Replacements in a nanobody against mycothiol acetyltransferase

The target was mycothiol acetyltransferase from Actinomycetes: MGDDLTVEVREAGAADVETATGLFLGYLDFYGVPAARDPQGAREFLARRIGKGESLVLLADVPGAGTVGFAQVYRAFSSLTLGTAWILNDLYVAPSGRRTGAGRALLREVLRRAREEGVTGVQLETAYDNRVAQGLYESEGFVREEFHVYFHDFGRS

The starting nanobody, numbered sequentially along its chain, was: QVQLVESGGGMVQPGGSLRLSCAASGFTFSDYYMSWVRRAPGKGPEWVSTITAIRGVTYYADSVKGRFTISRDNAKNTLYLQMNSLKPEDTALYYCAREAGPLGGPLEYDYWGQGTQVTVSS

The predicted pose of the binder on its target:
């Protein structure tokens, strides 16, 4: 079946919070975190980010399957380049959207918009052993950085 | 070491039922999306069904909706596929597979079982 030309990517607004929350819950579920059991908290989180313009949320639509994927971008400053950078923080495609090309379509739209805004780059993090995602990112021009990420967890113990 | 071991396959007549099981070990089973994938003679892999990790949301290929039910028992580290109203087209080697990442894609599963054969014939 012809499939990758049918994926439409659009920006989520306030009217899209319910749809985006469903996909966000799938993302949280995929990573096995307690927030996956908190639909109201997930909804409030996204509503606040979208409503305050604190994130860019993109949705992938596929005719016949509906909205099947999302990406969430946080904007940051890049001190070393004296510019701006984007953090692609969340990228998820529901099982119903697999084999449609939705993940690549979302990634490409993030890159297209970043280029149009003149940001210095887009960064993301992926698990060390997630070779499928790494392959996708590298095929779209991402290069692995050589920095360690350190985290101090105020929620432990 | 991650291990997935399928069982419960066999021969049945059209209209019959089978229940497949997949015993998982070597990882925190409850943290992962799990899928059933099948491979018919002379064909490539075909996604059958997926169940999510925490919320237990289920997804099915159109060819099996209404006939197959995926489930999981996280306390027993076991994935199930209840197959009802079986058709000759369901004849395949059925694999339990662990999802590699949140996007799908070319190699969307990072670990597979060895498969269990299901044969539906009159």

Every structure and binding outcome here was computed, and none was measured.

The Ala53→Leu + Gly56→Tyr mutant was predicted to bind far less strongly than the starting design, our first running best. In the binder's CDR2 loop, the backbone of Ala53 had hydrogen-bonded to target Asp29, which Gly56 only grazed. The mutant could not be placed reliably, perhaps because the added bulk crowded this loop or because it needed glycine's flexibility.

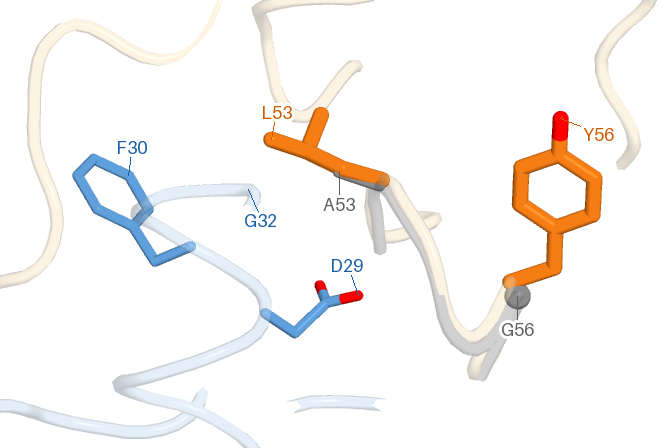
Ala53→Leu + Gly56→Tyr, with old side chains in gray, new ones in orange, and target Asp29, Phe30 and Gly32 in blue. Only one of the repeated predictions is pictured each time, with dashes for its possible hydrogen bonds; the text follows the consensus of the predictions, so the two can differ.

The predicted grip of the Thr50→Phe + Ile54→His mutant loosened sharply. In CDR2, Thr50 had rested against target Pro95, and Ile54 against target Gly32, Ala36 and Arg37. No dependable binding arrangement remained. The new rings may have fitted poorly, though we could not tell which mattered.

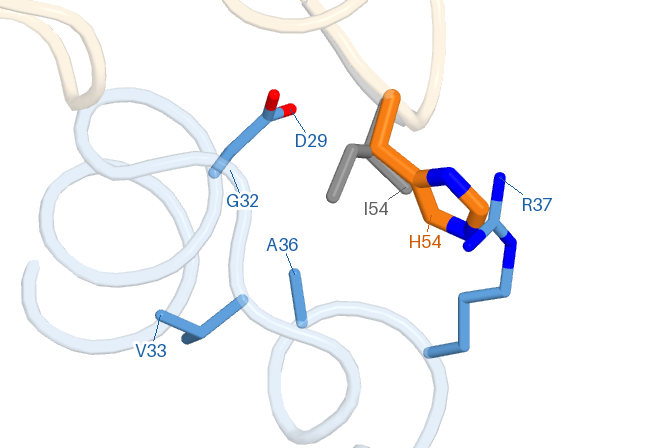
Ile54→His, laid onto the earlier pose, near target Gly32, Ala36 and Arg37.

Modeling suggested that, upon Arg55→Lys + Leu103→Gln, the binder lost much of its affinity. Arg55 in CDR2 had lain against target Leu25, Asp29 and Ala36, and Leu103 in CDR3 against target Leu91 and Tyr92. Now the pose was uncertain. Lysine kept the charge but lacked arginine's broad tip, and glutamine was a polar substitute at a hydrophobic contact; either could have hurt.

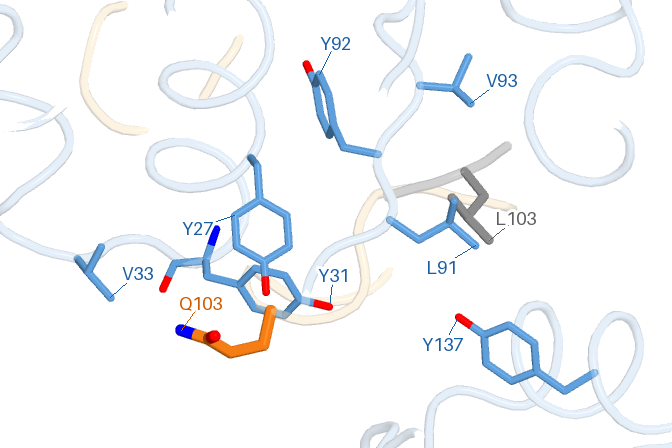
Leu103→Gln, laid onto the earlier pose, near target Leu91, Tyr92 and Val93.

Tyr59→Arg + Leu107→Pro gave a far worse predicted binder. Tyr59 in CDR2 had leaned on target Pro95, while Leu107 in CDR3 merely brushed target Val132. The mutant found no clear seat, possibly because it gave up an aromatic ring beside the target's proline or stiffened its own CDR3.

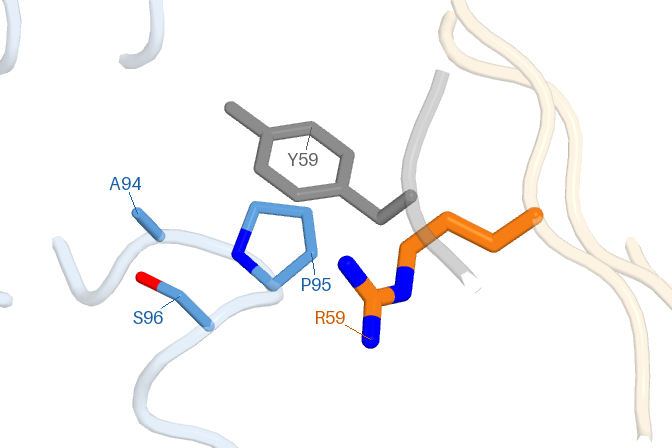
Tyr59→Arg beside target Ala94, Pro95 and Ser96.

The Ile54→Leu + Pro102→Gly mutant was expected to bind about as strongly as the running best. Leu54 kept the backbone hydrogen bond to target Asp29 and traded contact with target Ala36 for Val33. In CDR3, Gly102 gave up proline's contacts with target Phe30, Tyr31 and Tyr92 but kept its backbone bond to target Val93. New contacts from binder Trp47, Glu108 and Tyr109 to target Arg98 may have compensated. The starting design remained the running best.

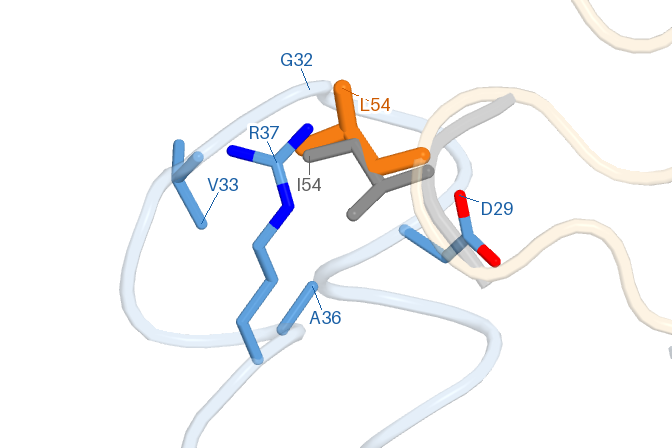
Ile54→Leu among target Gly32, Val33, Ala36 and Arg37.

The modeled grip of the Pro102→Gly + Pro106→Asp mutant tightened. Gly102 again shed the aromatic contacts and kept its bond to target Val93, while Asp106 reached target Arg99 from a position that had had no stable partner. Binder Trp47, Gly101 and Leu103 gained contacts with target Arg98, Asn130 and Leu136, respectively. Removing both prolines may have let CDR3 settle, with an acid suitably close to an arginine. Since Gly102 had brought no net gain in the previous pairing, position 106 may have contributed, but neither replacement was tested alone. Both went into the new running best.

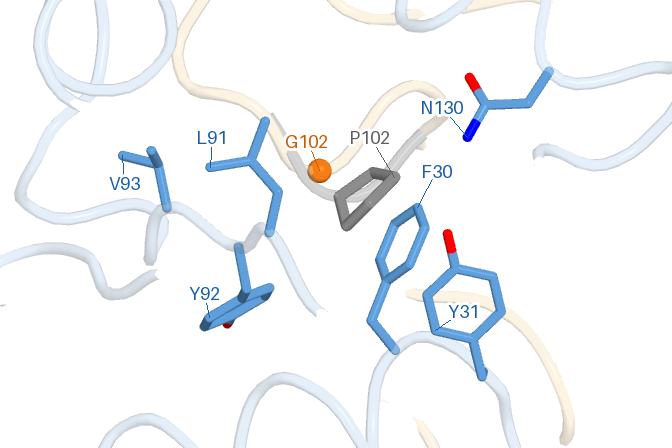
Pro102→Gly with target Phe30, Tyr31, Tyr92, Val93 and Asn130.

Modeling suggested that, upon Arg55→Leu + Asp106→Glu, this new binder lost affinity. Leu55 still held target Asp29 but no longer reached target Leu25 or Ala36. The longer Glu106 added a salt bridge to target Arg99, so an attractive new charge pair was not enough to make a better design.

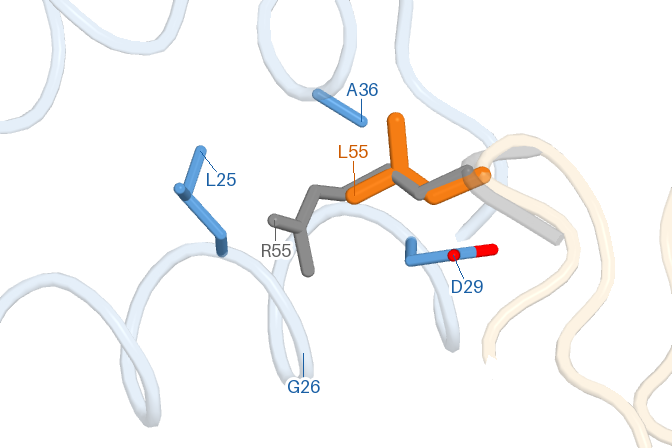
Arg55→Leu beside target Leu25, Asp29 and Ala36.

Tyr33→Ile + Tyr109→His made a much worse binder in the predictions. Tyr33 in CDR1 had nestled against target Asp29, Phe30, Tyr92 and Pro95, hydrogen-bonding to that tyrosine and to the backbone of target Gly26. Tyr109 in CDR3 had bonded to target Arg98. No trustworthy pose emerged. Isoleucine offered neither ring nor hydroxyl, a plausible cause, although histidine may have shared the blame.

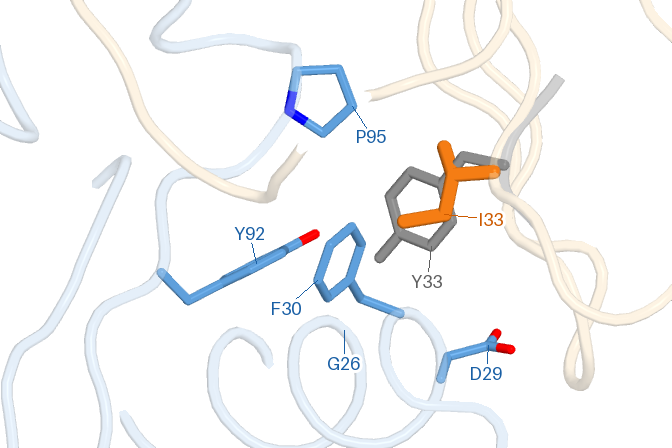
Tyr33→Ile among target Gly26, Asp29, Phe30, Tyr92 and Pro95.

The Arg55→Tyr + Asp106→Ser mutant was predicted to bind far less strongly. Tyr55 hydrogen-bonded to the backbone of target Ala36, but lost target Leu25 and the backbone bond to target Asp29. Binder Thr52 also lost its bond to that aspartate, and Ser106 let go of target Arg99. Weakening both loops at once may explain the size of the drop.

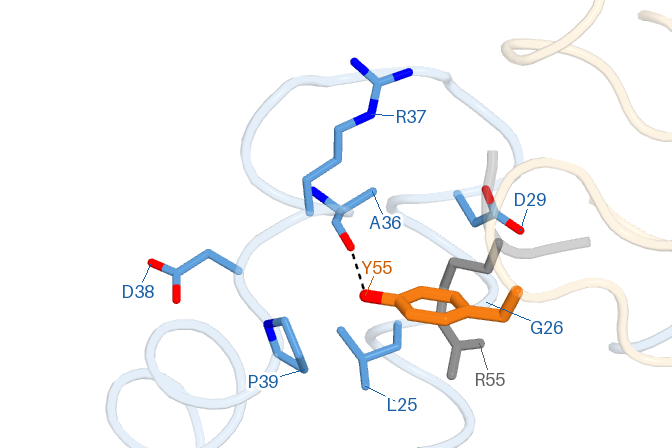
Arg55→Tyr near target Leu25, Asp29 and Ala36.

The computed grip of the Tyr32→Pro + Gly105→Tyr mutant loosened. In CDR1, Tyr32 had only skimmed target Asp129, and proline made no lasting contact. In CDR3, glycine had grazed target Arg99, whereas Tyr105 lay against target Val132 and Leu136 and bonded to the valine's backbone. However, binder Trp47 lost target Arg98, and binder Gly101 lost target Asn130. Those losses, or strain from the proline, may have outweighed the added packing.

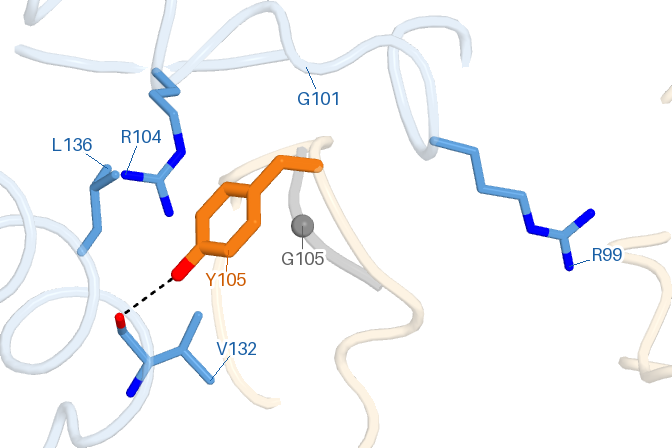
Gly105→Tyr with target Arg99, Val132 and Leu136.

Modeling suggested that Arg55→Ser + Tyr59→Met cost the binder a great deal of affinity. In the running best, Arg55 had spanned target Leu25, Asp29 and Ala36, and Tyr59 had covered target Pro95 and Ser96. The mutant had no convincing pose, perhaps because serine lacked the reach and methionine the flat face.

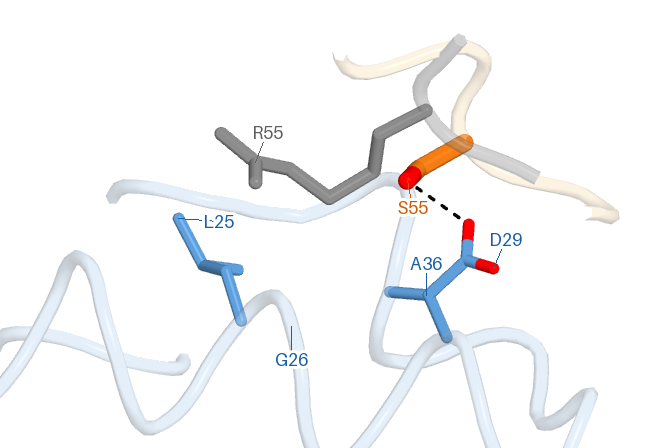
Arg55→Ser beside target Leu25, Asp29 and Ala36.

Tyr59→Met + Gly102→Arg produced a far worse predicted binder, with no reliable placement. It removed the ring lying on target Pro95 and Ser96, and put a long, charged side chain where the binder's backbone had bonded to target Val93. Every mutant lacking Tyr59 had now lost its pose, which was suggestive, although each carried a second replacement.

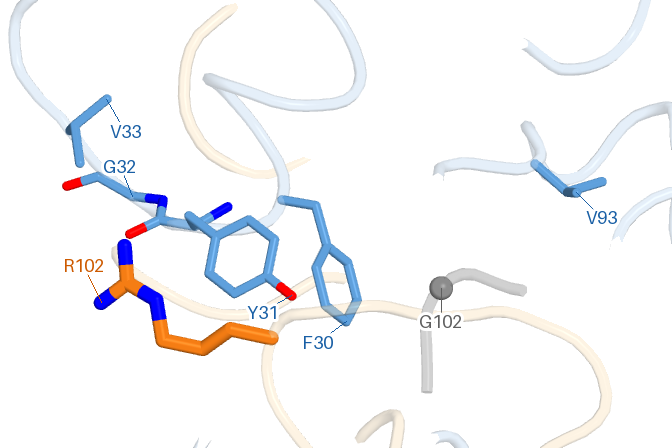
Gly102→Arg, laid onto the earlier pose, near target Phe30, Tyr31 and Val93.

The Tyr33→Trp + Ile54→Gly mutant was expected to bind much less strongly. Tryptophan enlarged the ring facing target Phe30, Tyr92 and Pro95, while glycine removed the side chain that had covered target Gly32, Val33, Ala36 and Arg37. The pose became uncertain, and crowding or lost packing could each have been responsible.

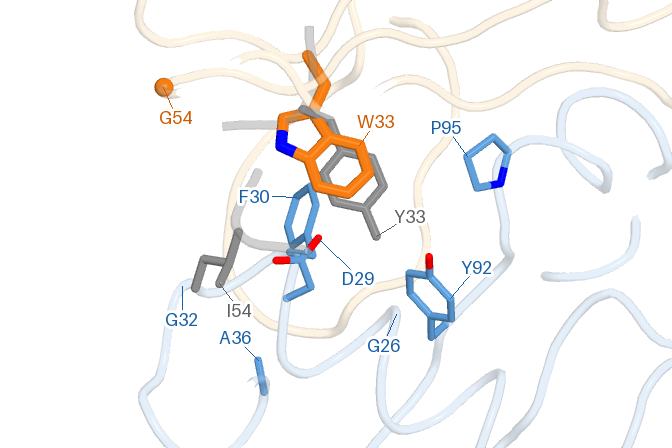
Tyr33→Trp + Ile54→Gly with target Phe30, Gly32, Ala36, Tyr92 and Pro95.

The predicted grip of the Tyr59→Arg + Gly105→His mutant loosened greatly. Again the ring on target Pro95 and Ser96 was gone, and again no settled pose appeared. Histidine also added bulk where glycine had grazed target Arg99, which may have hindered CDR3.

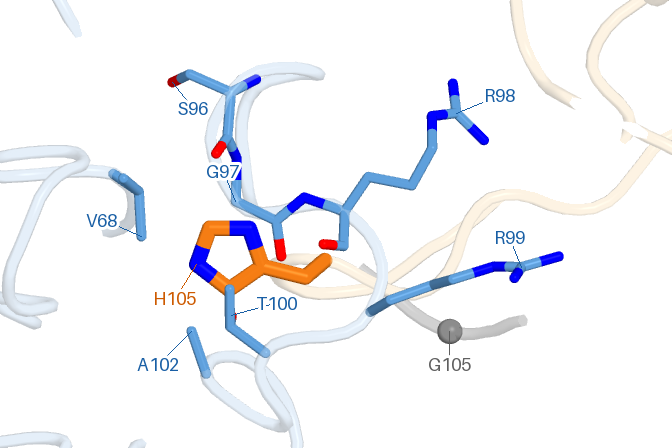
Gly105→His, laid onto the earlier pose, near target Ser96, Arg98 and Arg99.

Modeling suggested that, upon Tyr33→Trp + Ala53→Arg, the binder roughly retained its affinity. Trp33 kept tyrosine's packing partners but hydrogen-bonded to target Asp29 instead of Gly26 and Tyr92. Arg53 kept its backbone bond to that aspartate and added a bond to the backbone of target Phe30. So tryptophan could be accommodated, which pointed toward Gly54 as the trouble in its earlier pairing, and position 53 could take a larger residue. Neither replacement was carried forward.

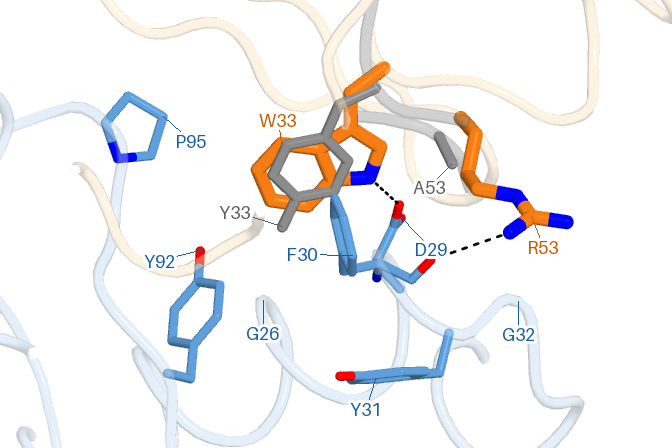
Tyr33→Trp + Ala53→Arg with target Gly26, Asp29, Phe30, Tyr92 and Pro95.

Val57→Asp + Leu107→Gly gave a better predicted binder. Position 57 in CDR2 had no lasting target contact before or after, and position 107 in CDR3 went from none to a light touch on target Arg98, so direct contacts did not explain the gain. Elsewhere, binder Ile54 gained packing against target Asp29, and binder Tyr59 against target Ala94. Binder Gly102 left target Val93 and took over Gly101's bond to target Asn130. A more flexible CDR3 may have allowed this shift, though neither replacement was tested alone. Both joined the running best.

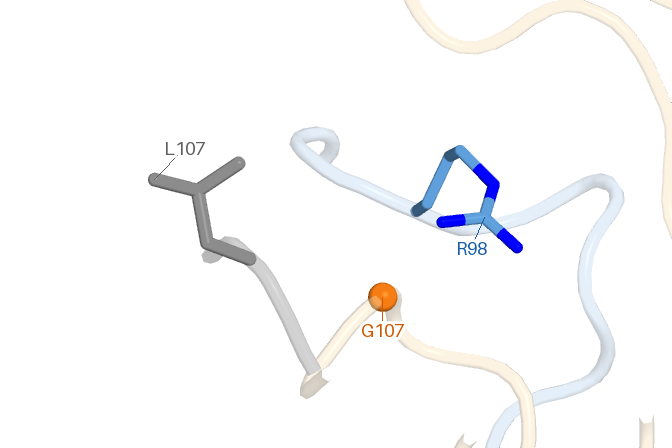
Leu107→Gly beside target Arg98, with the old binder laid onto the new pose.

The best design overall thus carried Val57→Asp + Pro102→Gly + Pro106→Asp + Leu107→Gly. It was a far better predicted binder than the start, with a confidently modeled interface, and its sequence was: QVQLVESGGGMVQPGGSLRLSCAASGFTFSDYYMSWVRRAPGKGPEWVSTITAIRGDTYYADSVKGRFTISRDNAKNTLYLQMNSLKPEDTALYYCAREAGGLGGDGEYDYWGQGTQVTVSS

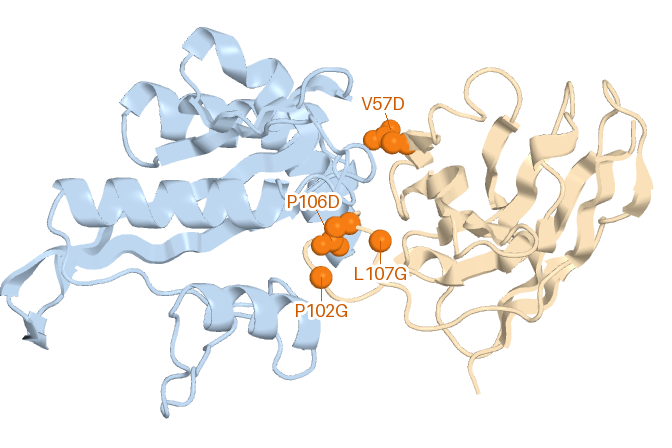
The final complex, with the target in pale blue, the binder in pale orange, and side chains that differed from the start as orange spheres.

What, then, did this target want? The predictions favored an aromatic ring at binder position 33, against target Phe30 and Pro95, and tyrosine at 59 on the same proline. They favored a CDR2 backbone bonded to target Asp29, with a branched hydrophobic residue at 54 and arginine at 55. In CDR3, they favored keeping Leu103 against target Leu91, and Glu99 and Tyr109 on target Arg98, along with glycines at 102, 105 and 107 and aspartate at 106, which ended up against target Val93. They disfavored designs that removed the rings at 33 or 59, stripped the side chain from 54, replaced Arg55, or put large side chains at 102 or 105. Because replacements always came in pairs, each of these preferences remained an inference.